A tyrosine, the only aromatic residue of the site, sits among acidic and aliphatic side chains on the strands of NifT, a bacterial nitrogen fixation protein. NifT is our target, and the binder is a 123-residue nanobody. Every structure and binding outcome here comes from computational prediction, not from measurement.

Target: MPNLIISRESSGALQAYIAKKDLELPINSLQFDHADQWGGEIELGDGSKFYIEPVSPAPSLPKTFRARRA

Starting nanobody: EVQLVESGGGLVQPGGSLRLSCAASGFTFSEFAMSWVRQAPGKGLEWIGTITHDESTYYNPSLKSLVTISRDNSKNTLYLQMNSLRAEDTATYYCAARPRVPDGDPSQMKFYWGQGTTVTVSS

In silico complex, binder last:
């Protein structure tokens, strides 16, 4: 289960960094991106999918999340 | 001081090829993942691909057939080979350096960007 560092660029776009692969990718979609519910299924720029347990409230970024492949 | 300097941009005809270079200094190049990103006029940033410290490559699926990323650690240089260029490939091309972030520690996340080199694809 990889750890993902998720950050938000000044443009508002999200990025994910996979430390074990030394790989940073854009996030194409995030299932829940609301103030009261954040997380769920993530699709990265290469098409790969992960899941992080949704949290409330939305976290301050950048932050490390434990993810599983979806 | 980290410096990334792109070069190799210019005017190229449709169907042509071009190789961009990114000269790096101020860090241990062989330990960093390197990425190419582009921005077409009036558009947002588009990730092209990433080459990791062990030379594994990852590409935007929409661009994978057109581009090849490589690195030469002895010259501290990152390369982007582009083929079959089209008018829509007109953009400013940036290299970026992504440090390793061991154990997922977000306080160690830093991004370094070059100033870009412009590619114009036009008849």
């Amino acid at each position: 289960m990889p750890n993902l560092i998720i950050s938000r660029e000044s443009s508002g776009a999200l990025q994910a960094y996979i430390a074990k692969k030394d790989l940073e990718l854009p996030i194409n979609s995030l299932q829940f991106d609301h103030a009261d519910q954040w997380g769920g299924e993530i699709e990265l720029g290469d098409g790969s999918k992960f899941y992080i347990e949704p949290v409330s409230p939305a976290p301050s970024l950048p932050k490390t999340f434990r993810a599983r492949r979806a | 001081e980290v410096q990334l300097v792109e070069s190799g941009g210019g005017l190229v005809q449709p169907g042509g090829s071009l190789r961009l270079s990114c000269a790096a200094s101020g860090f241990t190049f062989s330990e960093f993942a390197m990425s190419w990103v582009r921005q077409a006029p009036g558009k947002g940033l588009e990730w092209i691909g990433t080459i990791t410290h062990d030379e594994s490559t990852y590409y935007n699926p929409s661009l994978k057939s057109l581009v090849t990323i490589s690195r030469d650690n002895s010259k501290n240089t990152l390369y982007l080979q582009m083929n079959s260029l089209r008018a829509e490939d007109t953009a400013t091309y940036y290299c970026a350096a992504r440090p390793r972030v061991p154990d997922g520690d977000p306080s160690q996340m830093k991004f370094y960007w070059g100033q870009g080199t412009t590619v114009t694809v036009s008849s």

Numbering runs sequentially along each chain and follows no antibody scheme. Each candidate is made from the best design so far, the baseline, and compared with it.

The first candidate combines Y58N in CDR2 with D103E in CDR3. The starting nanobody has no reliable placement on NifT, so neither old residue has contacts we can assign. With these mutations, the binder is expected to bind less tightly. It remains unplaced, and the two effects cannot be separated.

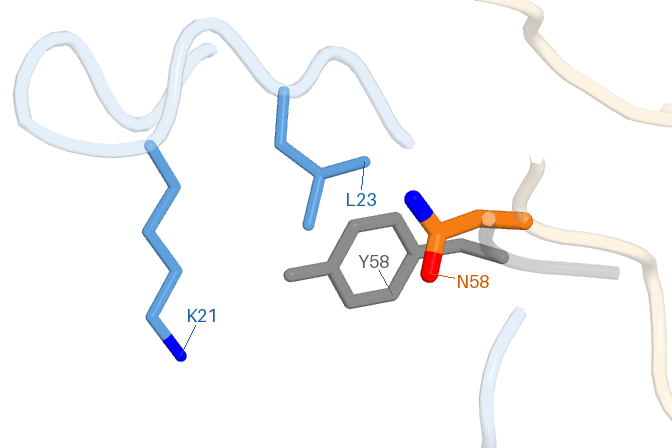
Y58N near target K21 and L23, with the old side chain gray, the new one orange and target residues blue. Throughout, dashed lines are the polar contacts of just the one model drawn; a bond that most other predictions lack is treated as absent in the text.

R98H replaces a long, positive CDR3 side chain with a shorter, mostly neutral ring. Once it is made, the predicted interaction is undermined. Reach or charge may matter here, though there is no trustworthy pose to consult.

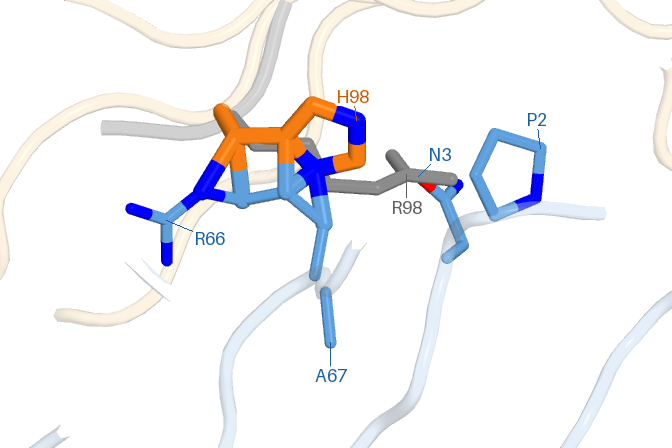
R98H with target P2, N3, R66 and A67, the old binder laid onto the new pose.

Next, T52I and H53Y in CDR2 and P106W in CDR3 add bulk at three positions. Their predicted effect is to weaken binding. The placement stays uncertain, leaving no contacts to explain why.

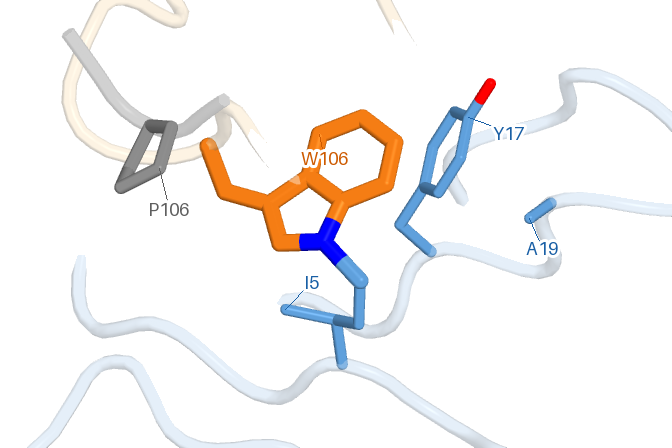
P106W with target I5, Y17 and A19, the old binder laid onto the new pose.

P99K and P106S exchange two CDR3 prolines for more flexible, polar residues. This is probably a neutral change in predicted binding. No definite pose emerges, and the start remains the baseline.

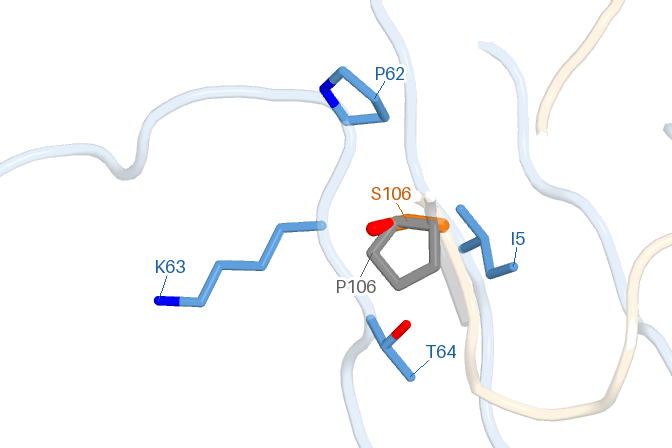
P106S near target I5, P62, K63 and T64.

G104L gives a CDR3 glycine a branched hydrophobic side chain. The computed binding outlook is likely neutral. The complex is still unresolved, and the leucine is not kept.

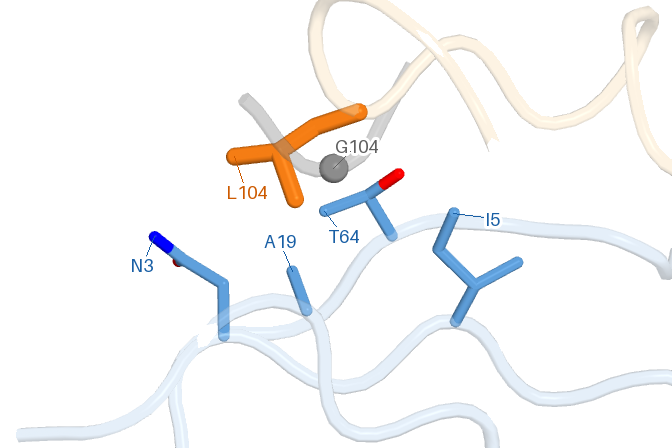
G104L near target N3, I5, A19 and T64.

R98M keeps much of the arginine's length while removing its charge. Applied to the baseline, it yields a looser predicted binder. Histidine and methionine both fall short, which suggests that the charged group is useful, even with no partner yet identifiable.

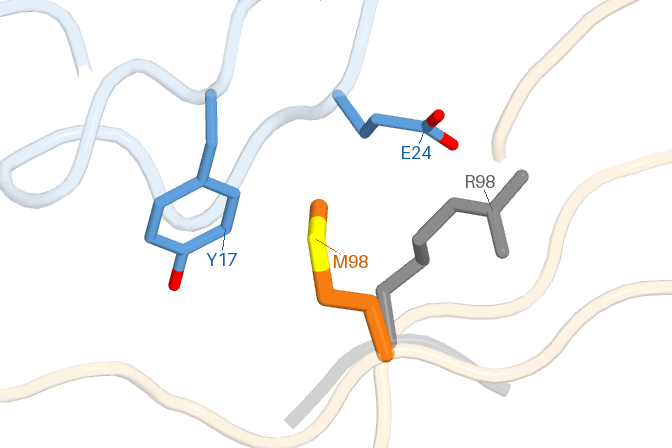
R98M near target Y17 and E24.

T52L and M109L put leucines into CDR2 and CDR3. With this pair, the binder is expected to bind far more tightly, and it becomes the baseline. We now have a credible pose, with binder L52 against target L23 and binder L109 against target Y17. Hydrophobic contact with these strand residues plausibly helps seat the nanobody, though neither leucine can be credited alone.

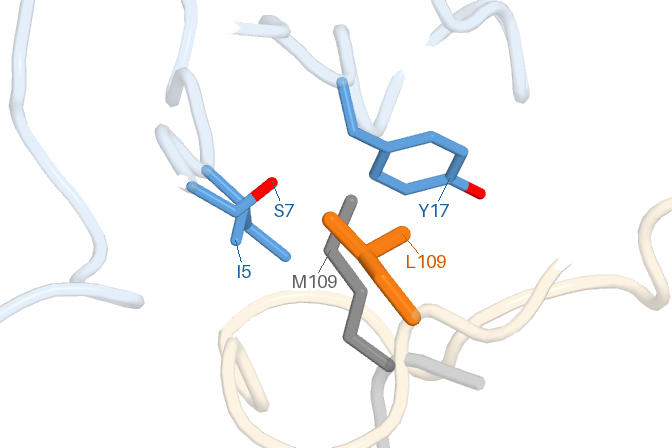
M109L near target I5, S7 and Y17.

V101F, D105V and F111H all lie in CDR3. In the baseline, V101 rests on target Y17 and hydrogen-bonds to it through the backbone, D105 grazes target I5, and F111 lies against target E24. Once these mutations are made, the modelled interaction is strengthened, and all three carry forward. F101 keeps the Y17 contacts and adds a backbone hydrogen bond to target D22, V105 has no persistent partner, and H111 hydrogen-bonds to E24. A polar ring should suit a carboxylate better than a phenyl does, but this candidate cannot apportion the gain.

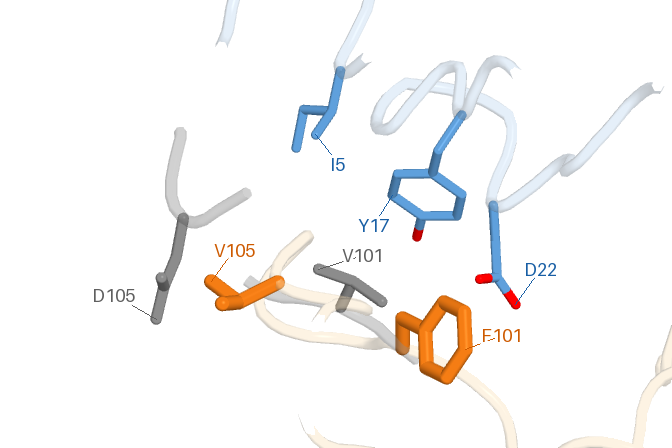
V101F and D105V near target I5, Y17 and D22.

Y58L and H111Y alter a tyrosine that leans on target L23 and the histidine bonded to target E24. What they do to predicted binding is weaken it severely. The nanobody no longer docks convincingly. Lost aromatic packing at 58 or crowding at 111 could be responsible.

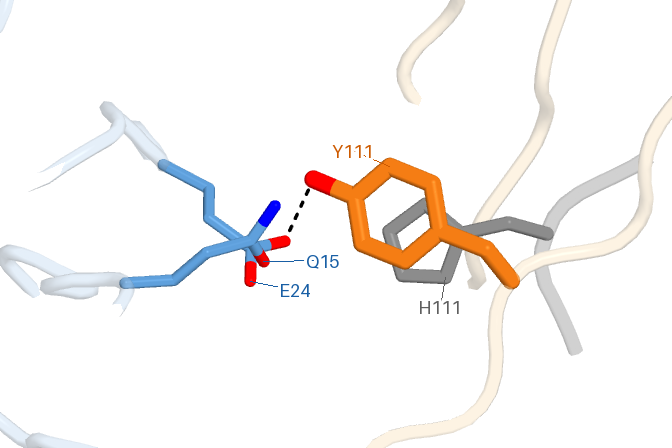
H111Y near target Q15 and E24.

F101V and H111L remove the ring on target Y17 and the hydrogen-bonding partner of target E24. The prediction is probably a much worse binder. V101 retains the packing and both backbone bonds, whereas L111 only brushes E24. Suspicion therefore falls on the leucine, whose side chain cannot hydrogen-bond to a carboxylate.

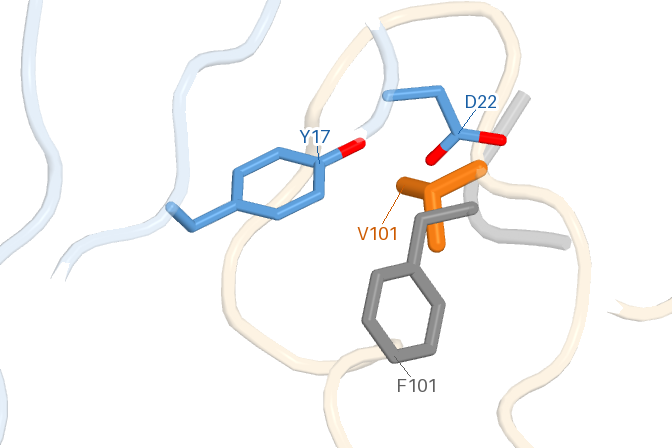
F101V near target Y17 and D22.

F101G strips away the side chain lying on target Y17, while G104D puts an acid where glycine skims target Y17 and A19. The predicted outlook is likely neutral, so the baseline stands. G101 loses the packing but keeps its backbone bonds to Y17 and D22, and D104 finds no lasting contact. Position 101 seems to work mainly through its backbone.

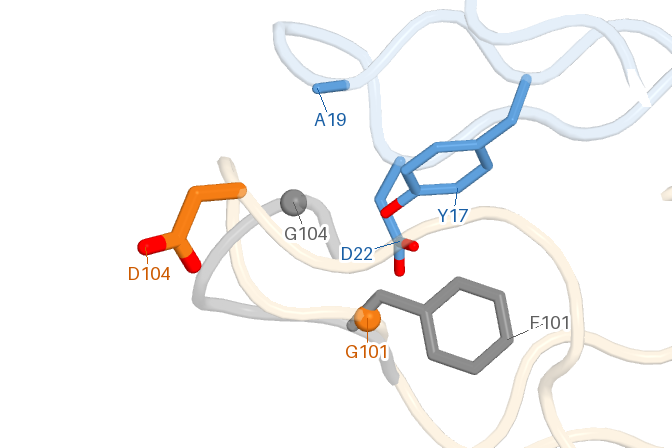
F101G and G104D near target Y17, A19 and D22.

R98Y comes next with F101M and G104M, both beside target Y17. In the baseline, R98 lies against target D22, hydrogen-bonds to its backbone, and forms salt bridges with D22 and E24. Together, the mutations yield a far looser predicted binder, with no dependable pose. Losing the arginine's network is a plausible cause, although the methionines may contribute.

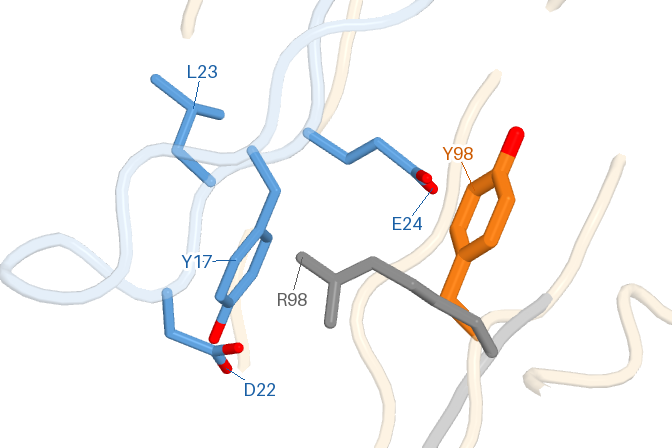
R98Y with target Y17, D22, L23 and E24, the variant laid onto the earlier design's pose.

F101V and H111L, at the contacts with target Y17 and E24, are now joined by P102E, at a proline with no regular target partner. With all three, the binder is expected to bind much less tightly. Its placement becomes uncertain. The pair already fares badly without P102E, so we learn little about the glutamate.

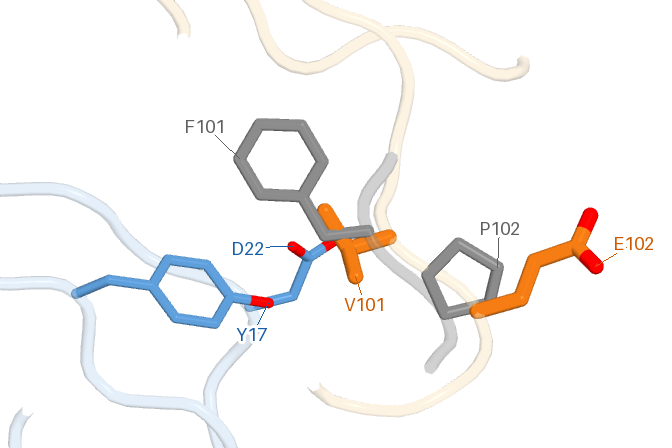
F101V and P102E near target Y17 and D22.

F101V alone shrinks the side chain resting on target Y17. Once it is made, the predicted interaction is about the same as in the baseline, which keeps F101. The valine still touches Y17 and holds the backbone bond to target D22. This points to H111L as the cause of the large loss when the two are paired.

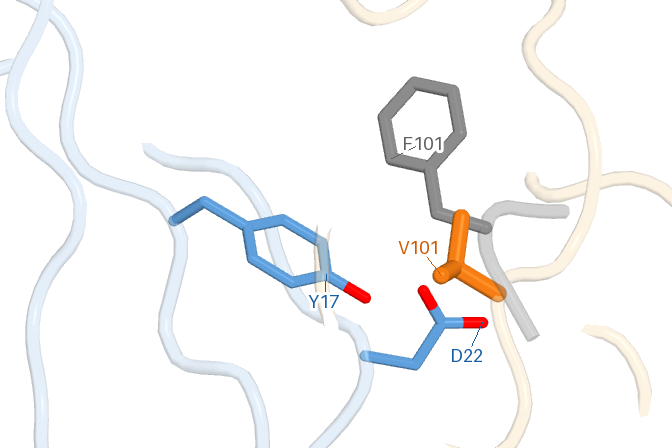
F101V beside target Y17 and D22.

H111K swaps the histidine hydrogen-bonded to target E24 for a flexible, positive side chain. What it does to computed binding is strengthen it, and the lysine enters the baseline. K111 forms salt bridges with both E9 and E24 of the target. Its full charge and longer reach probably let it serve two carboxylates where histidine serves one.

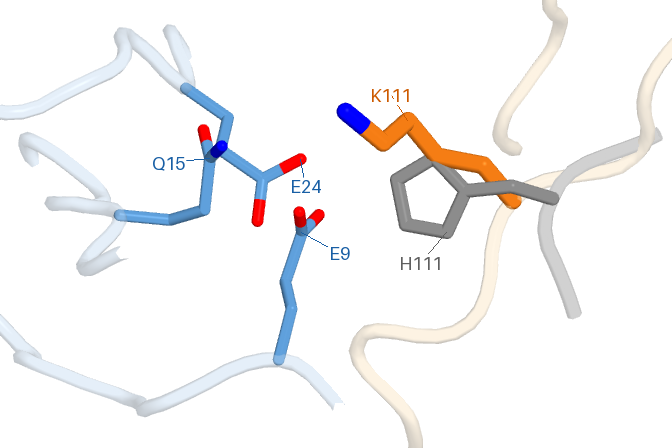
H111K near target E9, Q15 and E24.

R98Y is now made by itself. In this baseline the arginine concentrates on target D22, through packing, a salt bridge and a hydrogen bond to its backbone. By prediction, this is probably a far worse binder. Y98 lies against target E24 instead, and binder P106 leaves target Y17. Elsewhere, binder L52 gains contact with L23, R100 a salt bridge to D22, and F101 a backbone bond to Y17. These apparently cannot replace the arginine's hold on D22.

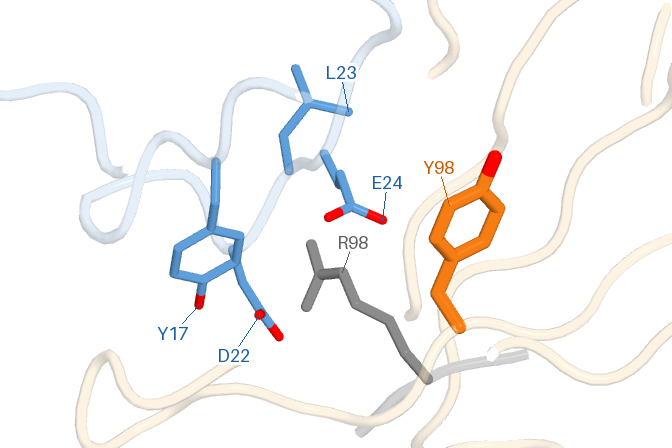
R98Y near target Y17, D22, L23 and E24.

R98Y with F101V changes both the arginine on target D22 and the ring on target Y17. The modelled outlook is likely strongly negative. No clear pose survives. Given the single mutations, R98Y is the likelier cause.

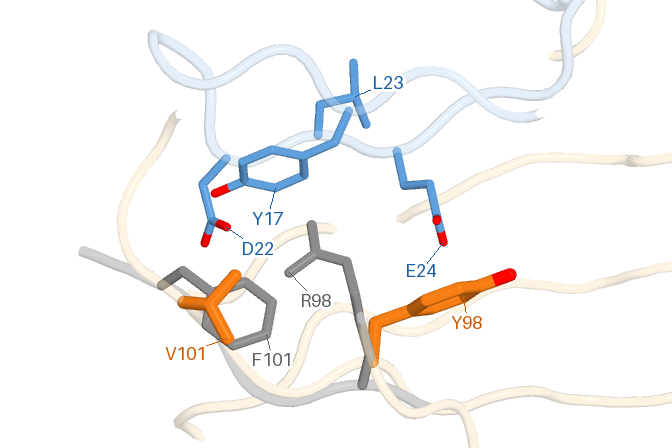
R98Y and F101V with target Y17, D22, L23 and E24, the variant laid onto the earlier design's pose.

R98K and K111Y change the residues salt-bridged to target D22 and to target E9 and E24, respectively. Applied to the baseline, they yield a much looser predicted binder. K98 leaves D22 and scarcely reaches E24, while Y111 packs against E24 and hydrogen-bonds to it, without engaging E9. The surrounding contacts shift as they do for R98Y alone. Lysine may be unable to reproduce arginine's spread of hydrogen bonds, but the charge lost at 111 could also explain the drop.

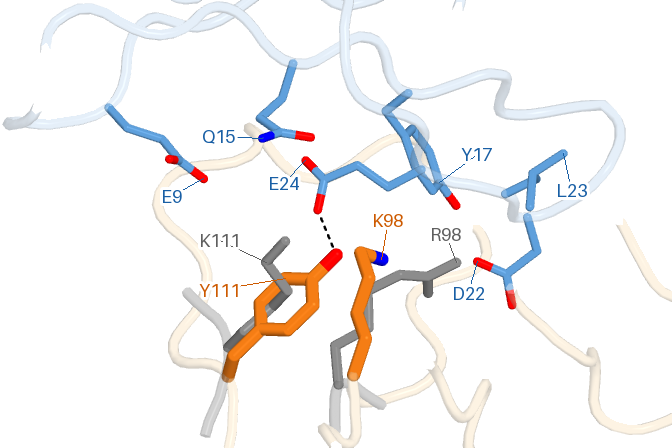
R98K and K111Y near target E9, Q15, Y17, D22, L23 and E24.

R98Y, G104I and P106A replace the arginine on target D22, the glycine skimming target Y17 and A19, and a proline nestled against target I5 and Y17. With these, the binder is expected to bind far less tightly. Y98 lies on E24 and hydrogen-bonds to its backbone, I104 meets Y17, and A106 contacts target P62, while binder F101 loses both Y17 and D22. The loop seems to settle differently, and its new contacts do not make up for those lost.

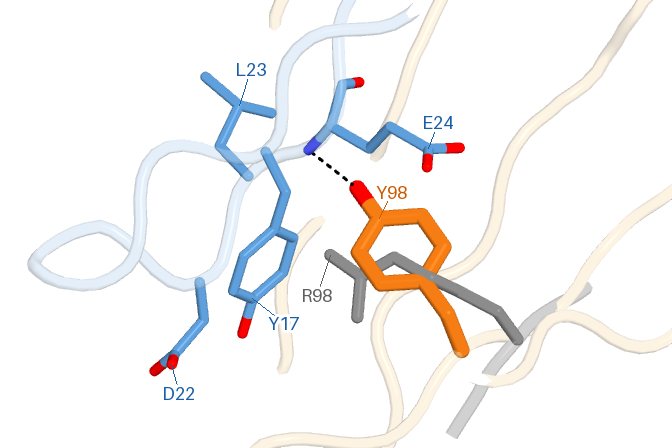
R98Y beside target Y17, D22, L23 and E24.

The best design overall is the H111K candidate, which differs from the start by T52L, V101F, D105V, M109L and F111K. It is predicted to bind far better than the start, with moderate confidence in the modelled interface.

Final nanobody: EVQLVESGGGLVQPGGSLRLSCAASGFTFSEFAMSWVRQAPGKGLEWIGTILHDESTYYNPSLKSLVTISRDNSKNTLYLQMNSLRAEDTATYYCAARPRFPDGVPSQLKKYWGQGTTVTVSS

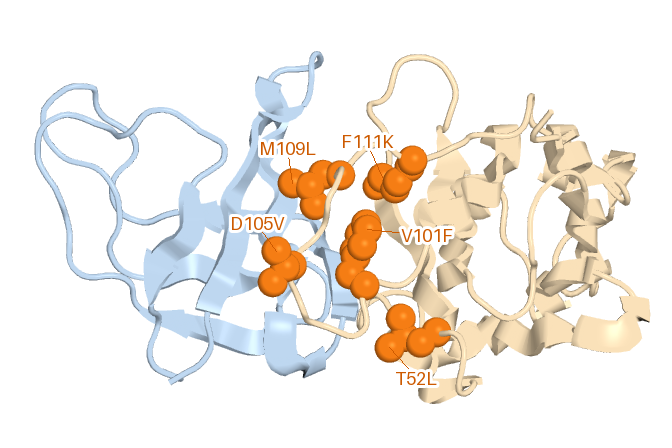
The final complex, with the target pale blue, the binder pale orange and side chains that differ from the start as orange spheres.

Above all, the predictions favor positive side chains facing NifT's acids: arginine at binder position 98 for target D22, and lysine at 111 for target E9 and E24. Around these they favor nonpolar packing. Binder P106 covers target I5 and Y17, and binder T50 and Y58 meet target L23. From the framework, W47 lies across target L25, P26, G45 and D46, with P61 also on D46.

The leucines at 52 and 109 are favored as a pair, although neither is among the final model's main contacts. Position 101 accepts phenylalanine, valine or, alongside G104D, glycine, apparently because its backbone does the bonding to D22. What the predictions argue against is replacing R98, putting leucine at 111 or, on less direct evidence, putting tyrosine there. Packing gained nearby does not appear to compensate for leaving this target's carboxylates without their preferred partners.